The starting design is a 63-residue minibinder with three helices, set against the glycine cleavage system H protein of Candidatus Firestonebacteria.

Target sequence: MFPEELKYTKSHEYVKAEGNSAVFGVSQYAVDQVKDIVYVELPKIGQELRAGSPFGSLESVKAVFELIAPASGKVTAVNEVINSSPEAVSKSPYAEGWMVKVELSNPAELEKLMNSSDYQKYIESEGHH

Starting binder: DEYIERLFRTFEDIFRRWARQNGITGLSDEEELRRMIEFLERLVDMNDPDIRRLHEFMRRKLQ

The predicted pose of the binder on its target:
């Protein structure tokens, strides 16, 4: 459900670290909460992201959900498949549904994020209130 | 009625942004509505009663 090699945020983004770069997306929990994603807004290549600030959005017919950057860095790639096929996020959030690749400006920021075990405990407590 | 019309306007805005992003332009009103219906059917679970109402609203508009 939550891959052990990833790091997770309280706003349900994940990070896959790849040396000094990282891939951002949303967890299966976020997919389950939103359900009917019909549009995803992603940043442009070259855009600078700051940890804790919005980098895009997920949209359903009923609501808009901000995507919050898990770490700071410069966008080096964007998954353009999502532009035509936003359902990729829902169907395969950890594979075809990846969102952005970022060259990290402060890799130490990843140390603050939850591992899979801590994230699982976090969402269990949030679901109870 | 008012709630379903608001959902329609929201979905219409979403579809137009998606279409523009994908280089789809020049649709007639009827073509746009047909594509919006197909888009909703492909992407959204029809078990939601609000989505079913939106879907029916759009189909009636096509007539």
């Amino acid at each position: 459900m939550f891959p052990e090699e990833l790091k997770y945020t309280k706003s349900h983004e994940y990070v896959k670290a790849e040396g000094n770069s990282a891939v951002f997306g949303v967890s299966q929990y976020a997919v389950d909460q939103v359900k009917d994603i019909v549009y995803v807004e992603l940043p442009k290549i070259g855009q600078e992201l700051r940890a804790g600030s919005p980098f895009g959005s997920l949209e359903s017919v009923k609501a808009v959900f901000e995507l919050i950057a898990p770490a700071s860095g410069k966008v080096t790639a964007v998954n353009e498949v999502i532009n035509s096929s936003p359902e990729a996020v829902s169907k395969s959030p950890y594979a075809e549904g990846w969102m952005v690749k970022v060259e990290l400006s402060n890799p130490a920021e990843l140390e603050k994020l939850m591992n899979s075990s801590d994230y699982q405990k976090y969402i269990e407590s949030e679901g109870h209130h | 009625d008012e709630y379903i019309e608001r959902l329609f306007r929201t979905f219409e805005d979403i579809f137009r942004r998606w279409a523009r992003q994908n280089g789809i332009t020049g649709l007639s009103d009827e073509e746009e509505l047909r594509r919006m219906i197909e888009f909703l059917e492909r992407l959204v679970d029809m078990n939601d009663p609000d989505i079913r109402r939106l879907h029916e609203f759009m189909r009636r508009k096509l007539q």

All structures and binding outcomes here come from building and assessing computer models, not from measurements.

The binder's first helix lays L7 and F11 against target loop residue V61, and I14 against target strand residues V38 and Y39. Binder R17 forms a salt bridge with target E59, while binder W18, Q21 and N22 meet the target around Y39, N83 and S84. From the second helix, R42 pairs with target E87 and L43 covers target V38. Binder D48 and D50 both form salt bridges with target K62.

Each design makes substitutions in the template, the best design so far, and is compared with it. Substitutions always refer to the binder.

## Design 1: V44A

Binder V44, in the loop after the second helix, rests against target D36. With V44A, the predicted interface is about as good as the template's. Alanine only grazes D36, so the valine's contact seems to contribute little. The template stays.

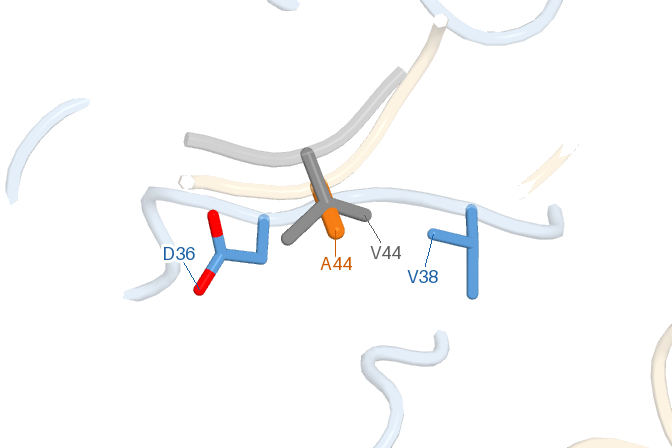
V44A near target D36 and V38, with the old side chain in gray, the new one in orange and target residues in blue. Here and below, any dashes link polar atoms that lie close in one sampled model; the description keeps to bonds found in a majority of the models.

## Design 2: L7A

L7A shortens a first-helix leucine that touches target V61. It renders the binder weaker in the prediction. Alanine makes no lasting target contact, and binder D50 stops packing against target K62. Position 7 probably needs a side chain long enough to reach this target loop.

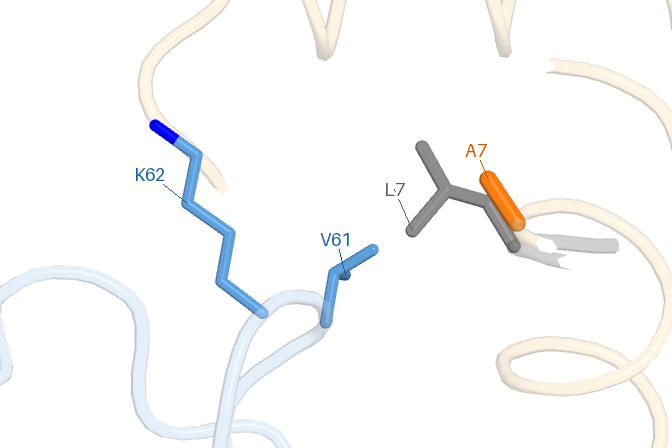
L7A beside target V61 and K62.

## Design 3: R42Y

R42Y replaces the second-helix arginine that forms a salt bridge with target E87. This design is expected to bind much like the template. Tyrosine lies against E87 and hydrogen-bonds to it, which may make up for the lost charge pair. The template keeps arginine.

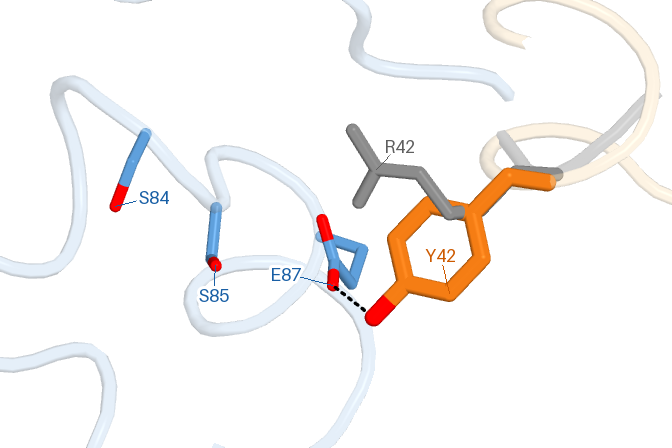
R42Y with target S84, S85 and E87.

## Design 4: T10N and V44A

T10N changes a first-helix threonine that only brushes target V61, and V44A again trims the valine against target D36. Predicted binding improves, and both substitutions enter the template.

Binder N10 hydrogen-bonds to the backbone of target V61. Alanine hardly reaches target D36, and binder D45 now sits near that like charge. Since V44A alone is neutral, the gain probably comes from asparagine, whose amide reaches farther than threonine's hydroxyl.

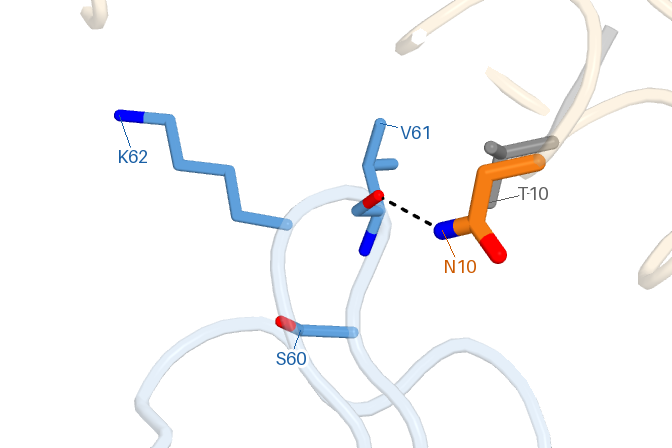
T10N with target S60, V61 and K62.

## Design 5: A44R

A44R puts a long, positive side chain where the loop alanine grazes target D36. If it were made, the models suggest, binding would be compromised.

Rather than pairing with D36, arginine hydrogen-bonds to the backbone of target S90 and lies along target K91. Binder F11 and F39 gain contacts, but binder D45 loses its backbone hydrogen bond to target D36, and binder I51 leaves target V61. Arginine may draw the binder into a less favorable position. Alanine stays.

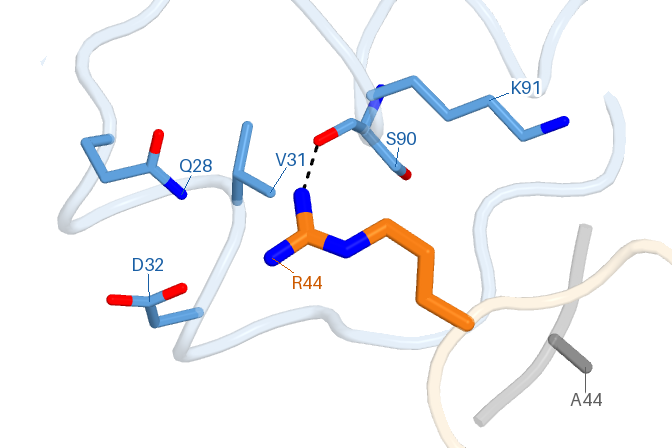
A44R, with the old binder overlaid on the new pose, near target Q28, V31, D32, S90 and K91.

## Design 6: L43W and I51V

L43W enlarges the leucine against target V38 and E87, while I51V shortens a third-helix residue touching target V61. The modelled interface is likely worse than the template's.

Tryptophan leaves V38 for target S85, P86 and E87, and valine gives up V61 for a faint contact with target D36. The salt bridge from binder R42 to target E87 also disappears. Crowding at 43, lost reach at 51, or both could be responsible.

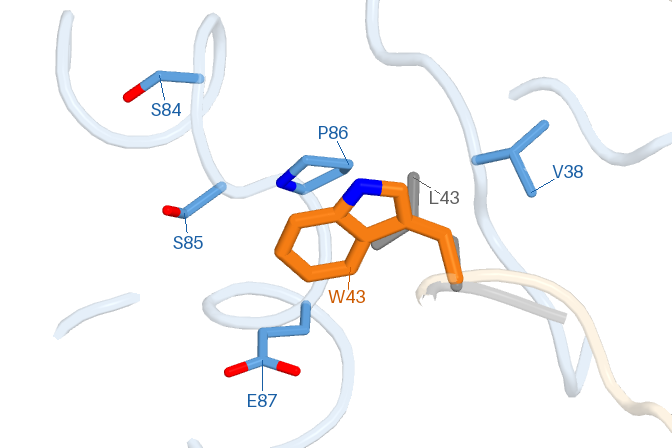
L43W among target V38, S84, S85, P86 and E87.

## Design 7: I14V and L43T

I14V trims the isoleucine on target V38 and Y39, and L43T puts a smaller, polar residue in place of the leucine on target V38 and E87. Together they make the binder less potent in the prediction.

Valine keeps the isoleucine's partners, but threonine retains only V38, and binder N10 loses its hydrogen bond to target V61. Thinner nonpolar packing around V38 is a plausible cause, though neither substitution is isolated.

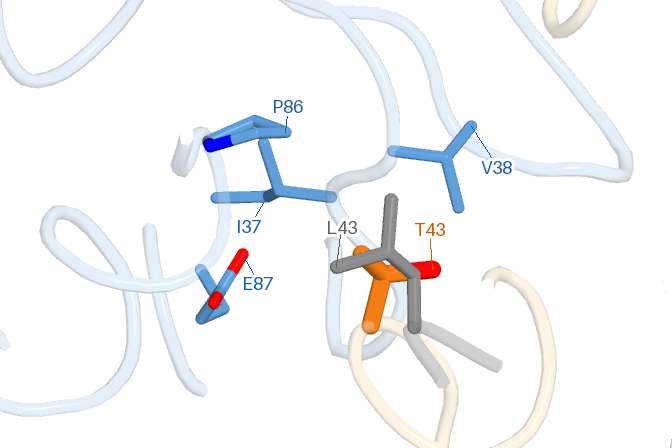
L43T with target I37, V38, P86 and E87.

## Design 8: L43A

L43A, on its own, removes most of the side chain that meets target V38 and E87. This design is predicted to bind more loosely. Alanine only skims target D36, I37, V38 and E87, and added contacts from binder F39, R42 and A44 apparently cannot compensate. Leucine seems to fill this space well, and it is retained.

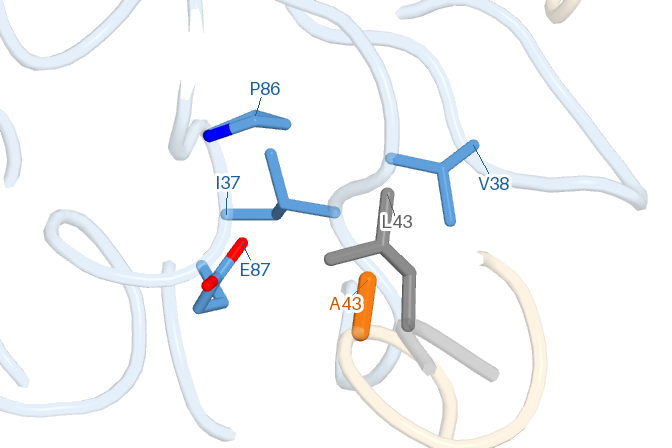
L43A with target I37, V38, P86 and E87.

## Design 9: R59E

R59E reverses the charge of a third-helix residue with no stable target contact. Computed binding holds. Glutamate does not engage the target either, which probably explains the indifference. The template is unchanged.

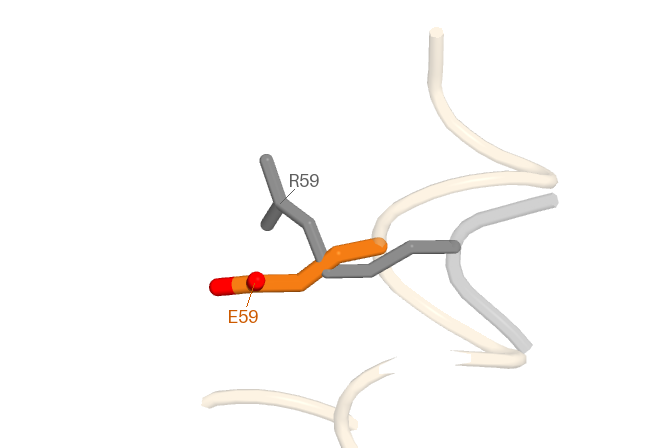
R59E, with no target residue near enough to draw.

## Design 10: F11P

F11P puts proline in place of a first-helix phenylalanine resting on target V61. If it were made, binding would be expected to suffer severely. The modelling yields no reliable placement for this binder, so its contacts cannot be read. Proline lacks the backbone NH needed for helical hydrogen bonding and probably disrupts the helix that carries much of the interface.

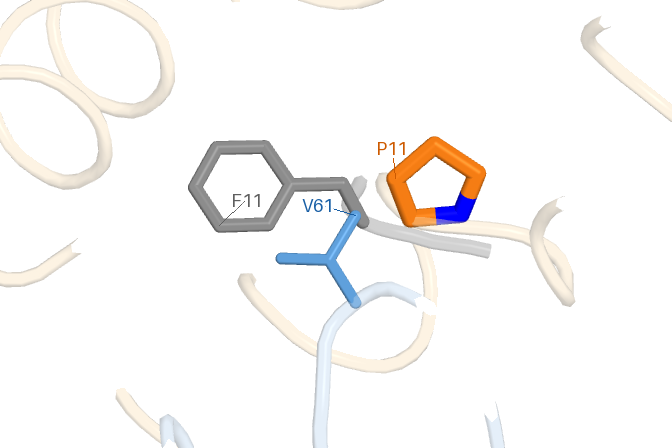
F11P with target V61.

## Design 11: A44I and D48N

Both substitutions lie in the same binder loop. A44I enlarges the alanine that grazes target D36, and D48N neutralizes an aspartate paired with target K62. The predicted interface falls short of the template's.

Isoleucine finds no consistent partner, and asparagine hydrogen-bonds to D36 instead of pairing with K62. Losing the salt bridge is a reasonable explanation, but the isoleucine may also contribute.

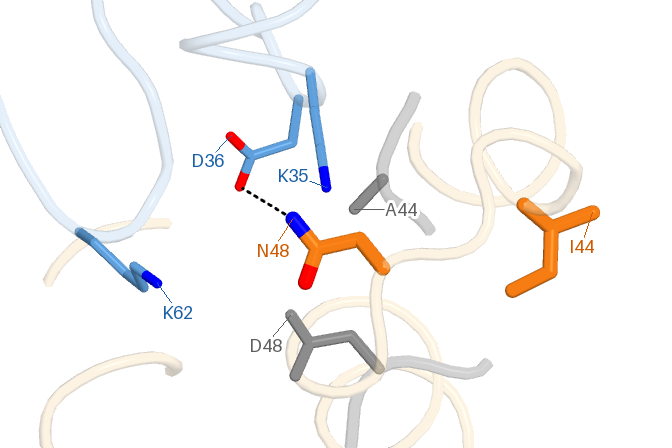
D48N and A44I near target K35, D36 and K62.

## Design 12: W18Y

In the template, first-helix W18 lies against target Y39 and hydrogen-bonds to the backbone of target N83. W18Y renders the binder more potent in the prediction and is carried forward.

Tyrosine keeps the Y39 contact, rests against target S84 and hydrogen-bonds to the S84 backbone. A smaller aromatic ring tipped with a hydroxyl may fit better between the target's strand and helix.

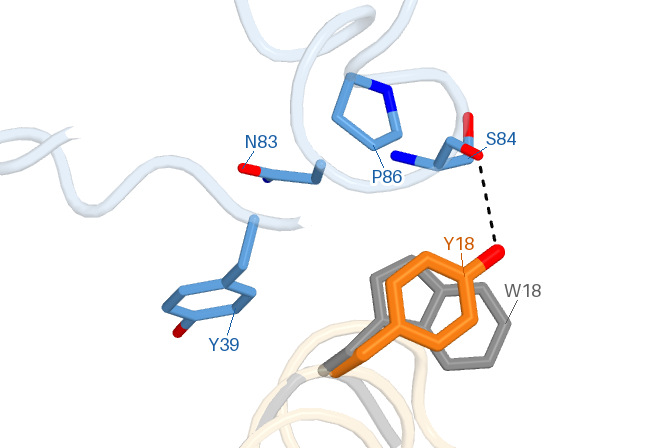
W18Y with target Y39, N83, S84 and P86.

## Design 13: F11L

F11L exchanges the aromatic ring on target V61 for a branched aliphatic side chain. This design is modelled as binding more tightly and becomes the template. Leucine touches the same valine, so the contacts alone do not explain the gain. It may fit more comfortably, or help through its strong preference for helices.

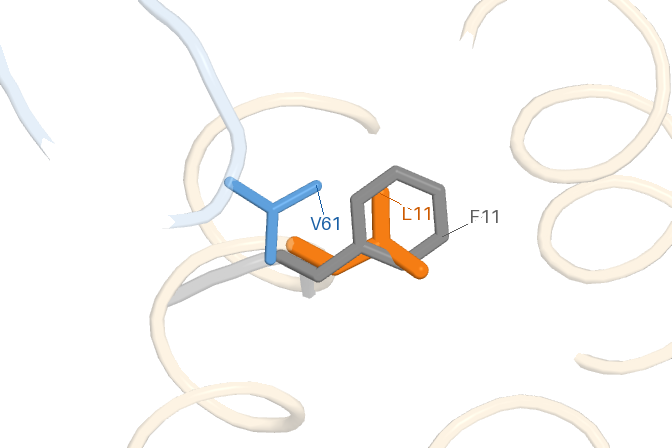
F11L beside target V61.

## Design 14: E2A and R9E

E2A removes a negative charge and R9E reverses a positive one, at first-helix positions that do not engage the target. Predicted binding holds. Both new residues also stay out of the interface, the likely reason they matter little. Neither is kept.

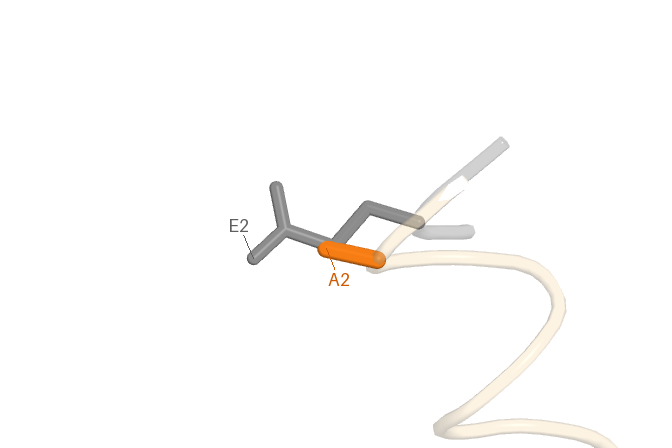
E2A, with no target residue within drawing range.

## Design 15: F57L

F57L changes a third-helix phenylalanine with no lasting target contact. If it were made, binding would be expected to stay about the same. Leucine makes no such contact either, and may preserve enough nonpolar bulk for the binder's own packing. Phenylalanine remains.

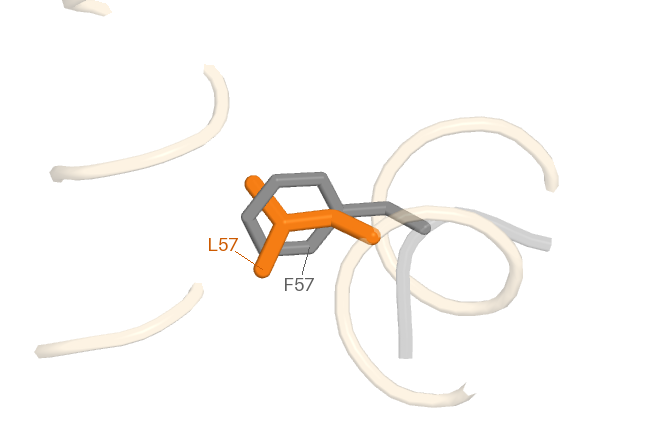
F57L, with no target residue close enough to show.

## Design 16: F15Y

F15Y adds a hydroxyl to a first-helix ring that has no regular target partner. The computed interface is roughly equal to the template's. Tyrosine finds no partner either, so the hydroxyl apparently adds nothing, and it is not adopted.

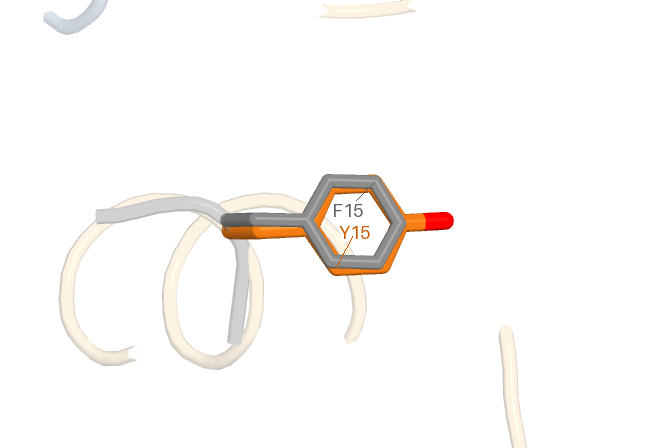
F15Y, with no target residue near enough to appear.

## Design 17: L7F and Y18N

L7F enlarges the leucine now touching target V61 and K62. Y18N removes the ring that meets target Y39 and S84 and hydrogen-bonds to the S84 backbone. The pair renders the binder far weaker in the prediction.

Phenylalanine keeps the leucine's partners. Asparagine still touches Y39, but its hydrogen bond goes to the backbone of target N83, and neither it nor binder N22 packs against S84. This points toward the lost ring, although a poor fit at position 7 cannot be excluded.

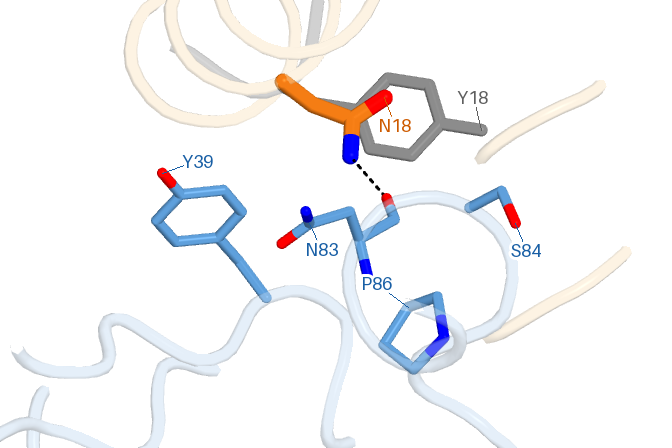
Y18N with target Y39, N83, S84 and P86.

## Design 18: R9E

R9E now appears alone, replacing a first-helix arginine that lies outside the interface. The design is predicted to bind much as the template does. Glutamate also makes no sustained target contact, suggesting that charge here matters little. Arginine is kept.

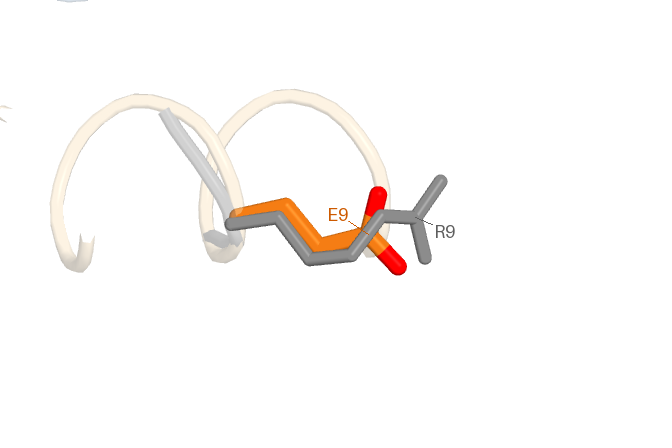
R9E, with no target residue close enough to draw.

## Design 19: R59E

R59E returns on a template that now carries Y18 and L11, where the third-helix arginine still has no target partner. Modelled binding holds. Glutamate again seems too remote to affect the interface, and the template stays.

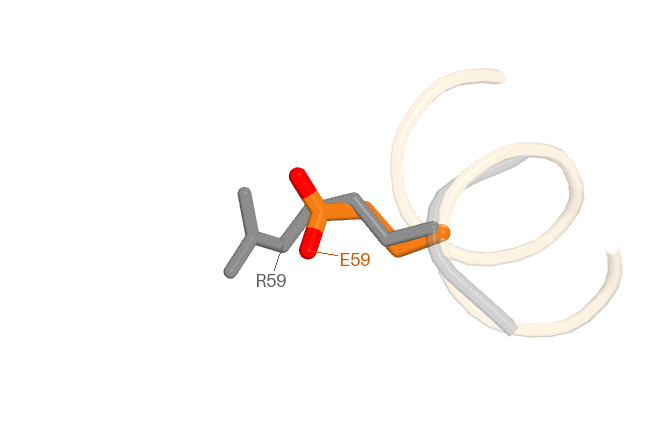
R59E, with no target residue in drawing range.

## The final design and what the target wants

The best design overall is design 13, which carries T10N, F11L, W18Y and V44A. It is predicted to bind far better than the starting design, and its interface is modelled with confidence.

Final binder: DEYIERLFRNLEDIFRRYARQNGITGLSDEEELRRMIEFLERLADMNDPDIRRLHEFMRRKLQ

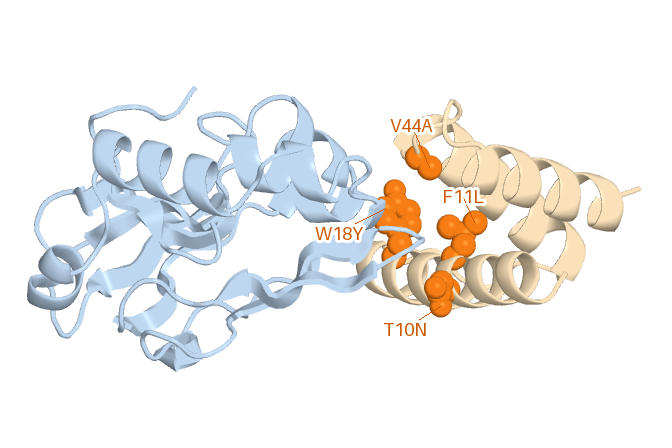
The final complex, with the target in pale blue, the binder in pale orange and side chains that differ from the start as orange spheres.

The predictions favor medium-sized nonpolar side chains over the target's V61 and V38. Binder L7, L11 and I51 surround V61, while binder I14, F39 and L43 cover V38. Leucine does better than alanine at 7 and 43, and better than phenylalanine at 11. Support for I14 and I51 is less direct, since each changes only alongside another residue.

Around these patches, the models favor side chains that hydrogen-bond to the target's backbone: asparagine at 10 for target V61, and tyrosine at 18 for target S84, with its ring against target Y39. Binder Q21 and N22 add hydrogen bonds to target N83. Salt bridges join binder R17 to target E41 and E59, binder D48 and D50 to target K62, and binder R42 to target E87, although tyrosine serves about as well at 42 in the starting design. Positions 17, 21, 22 and 50 are never varied, so their roles rest on modelled contacts alone.

The predictions argue against proline at 11, alanine at 7 or 43, and arginine at 44. Paired substitutions also cast doubt on removing the ring at 18, neutralizing 48, or placing tryptophan or threonine at 43. The changes at binder positions 2, 9, 15, 57 and 59, which do not engage the target, leave predicted binding about where it is.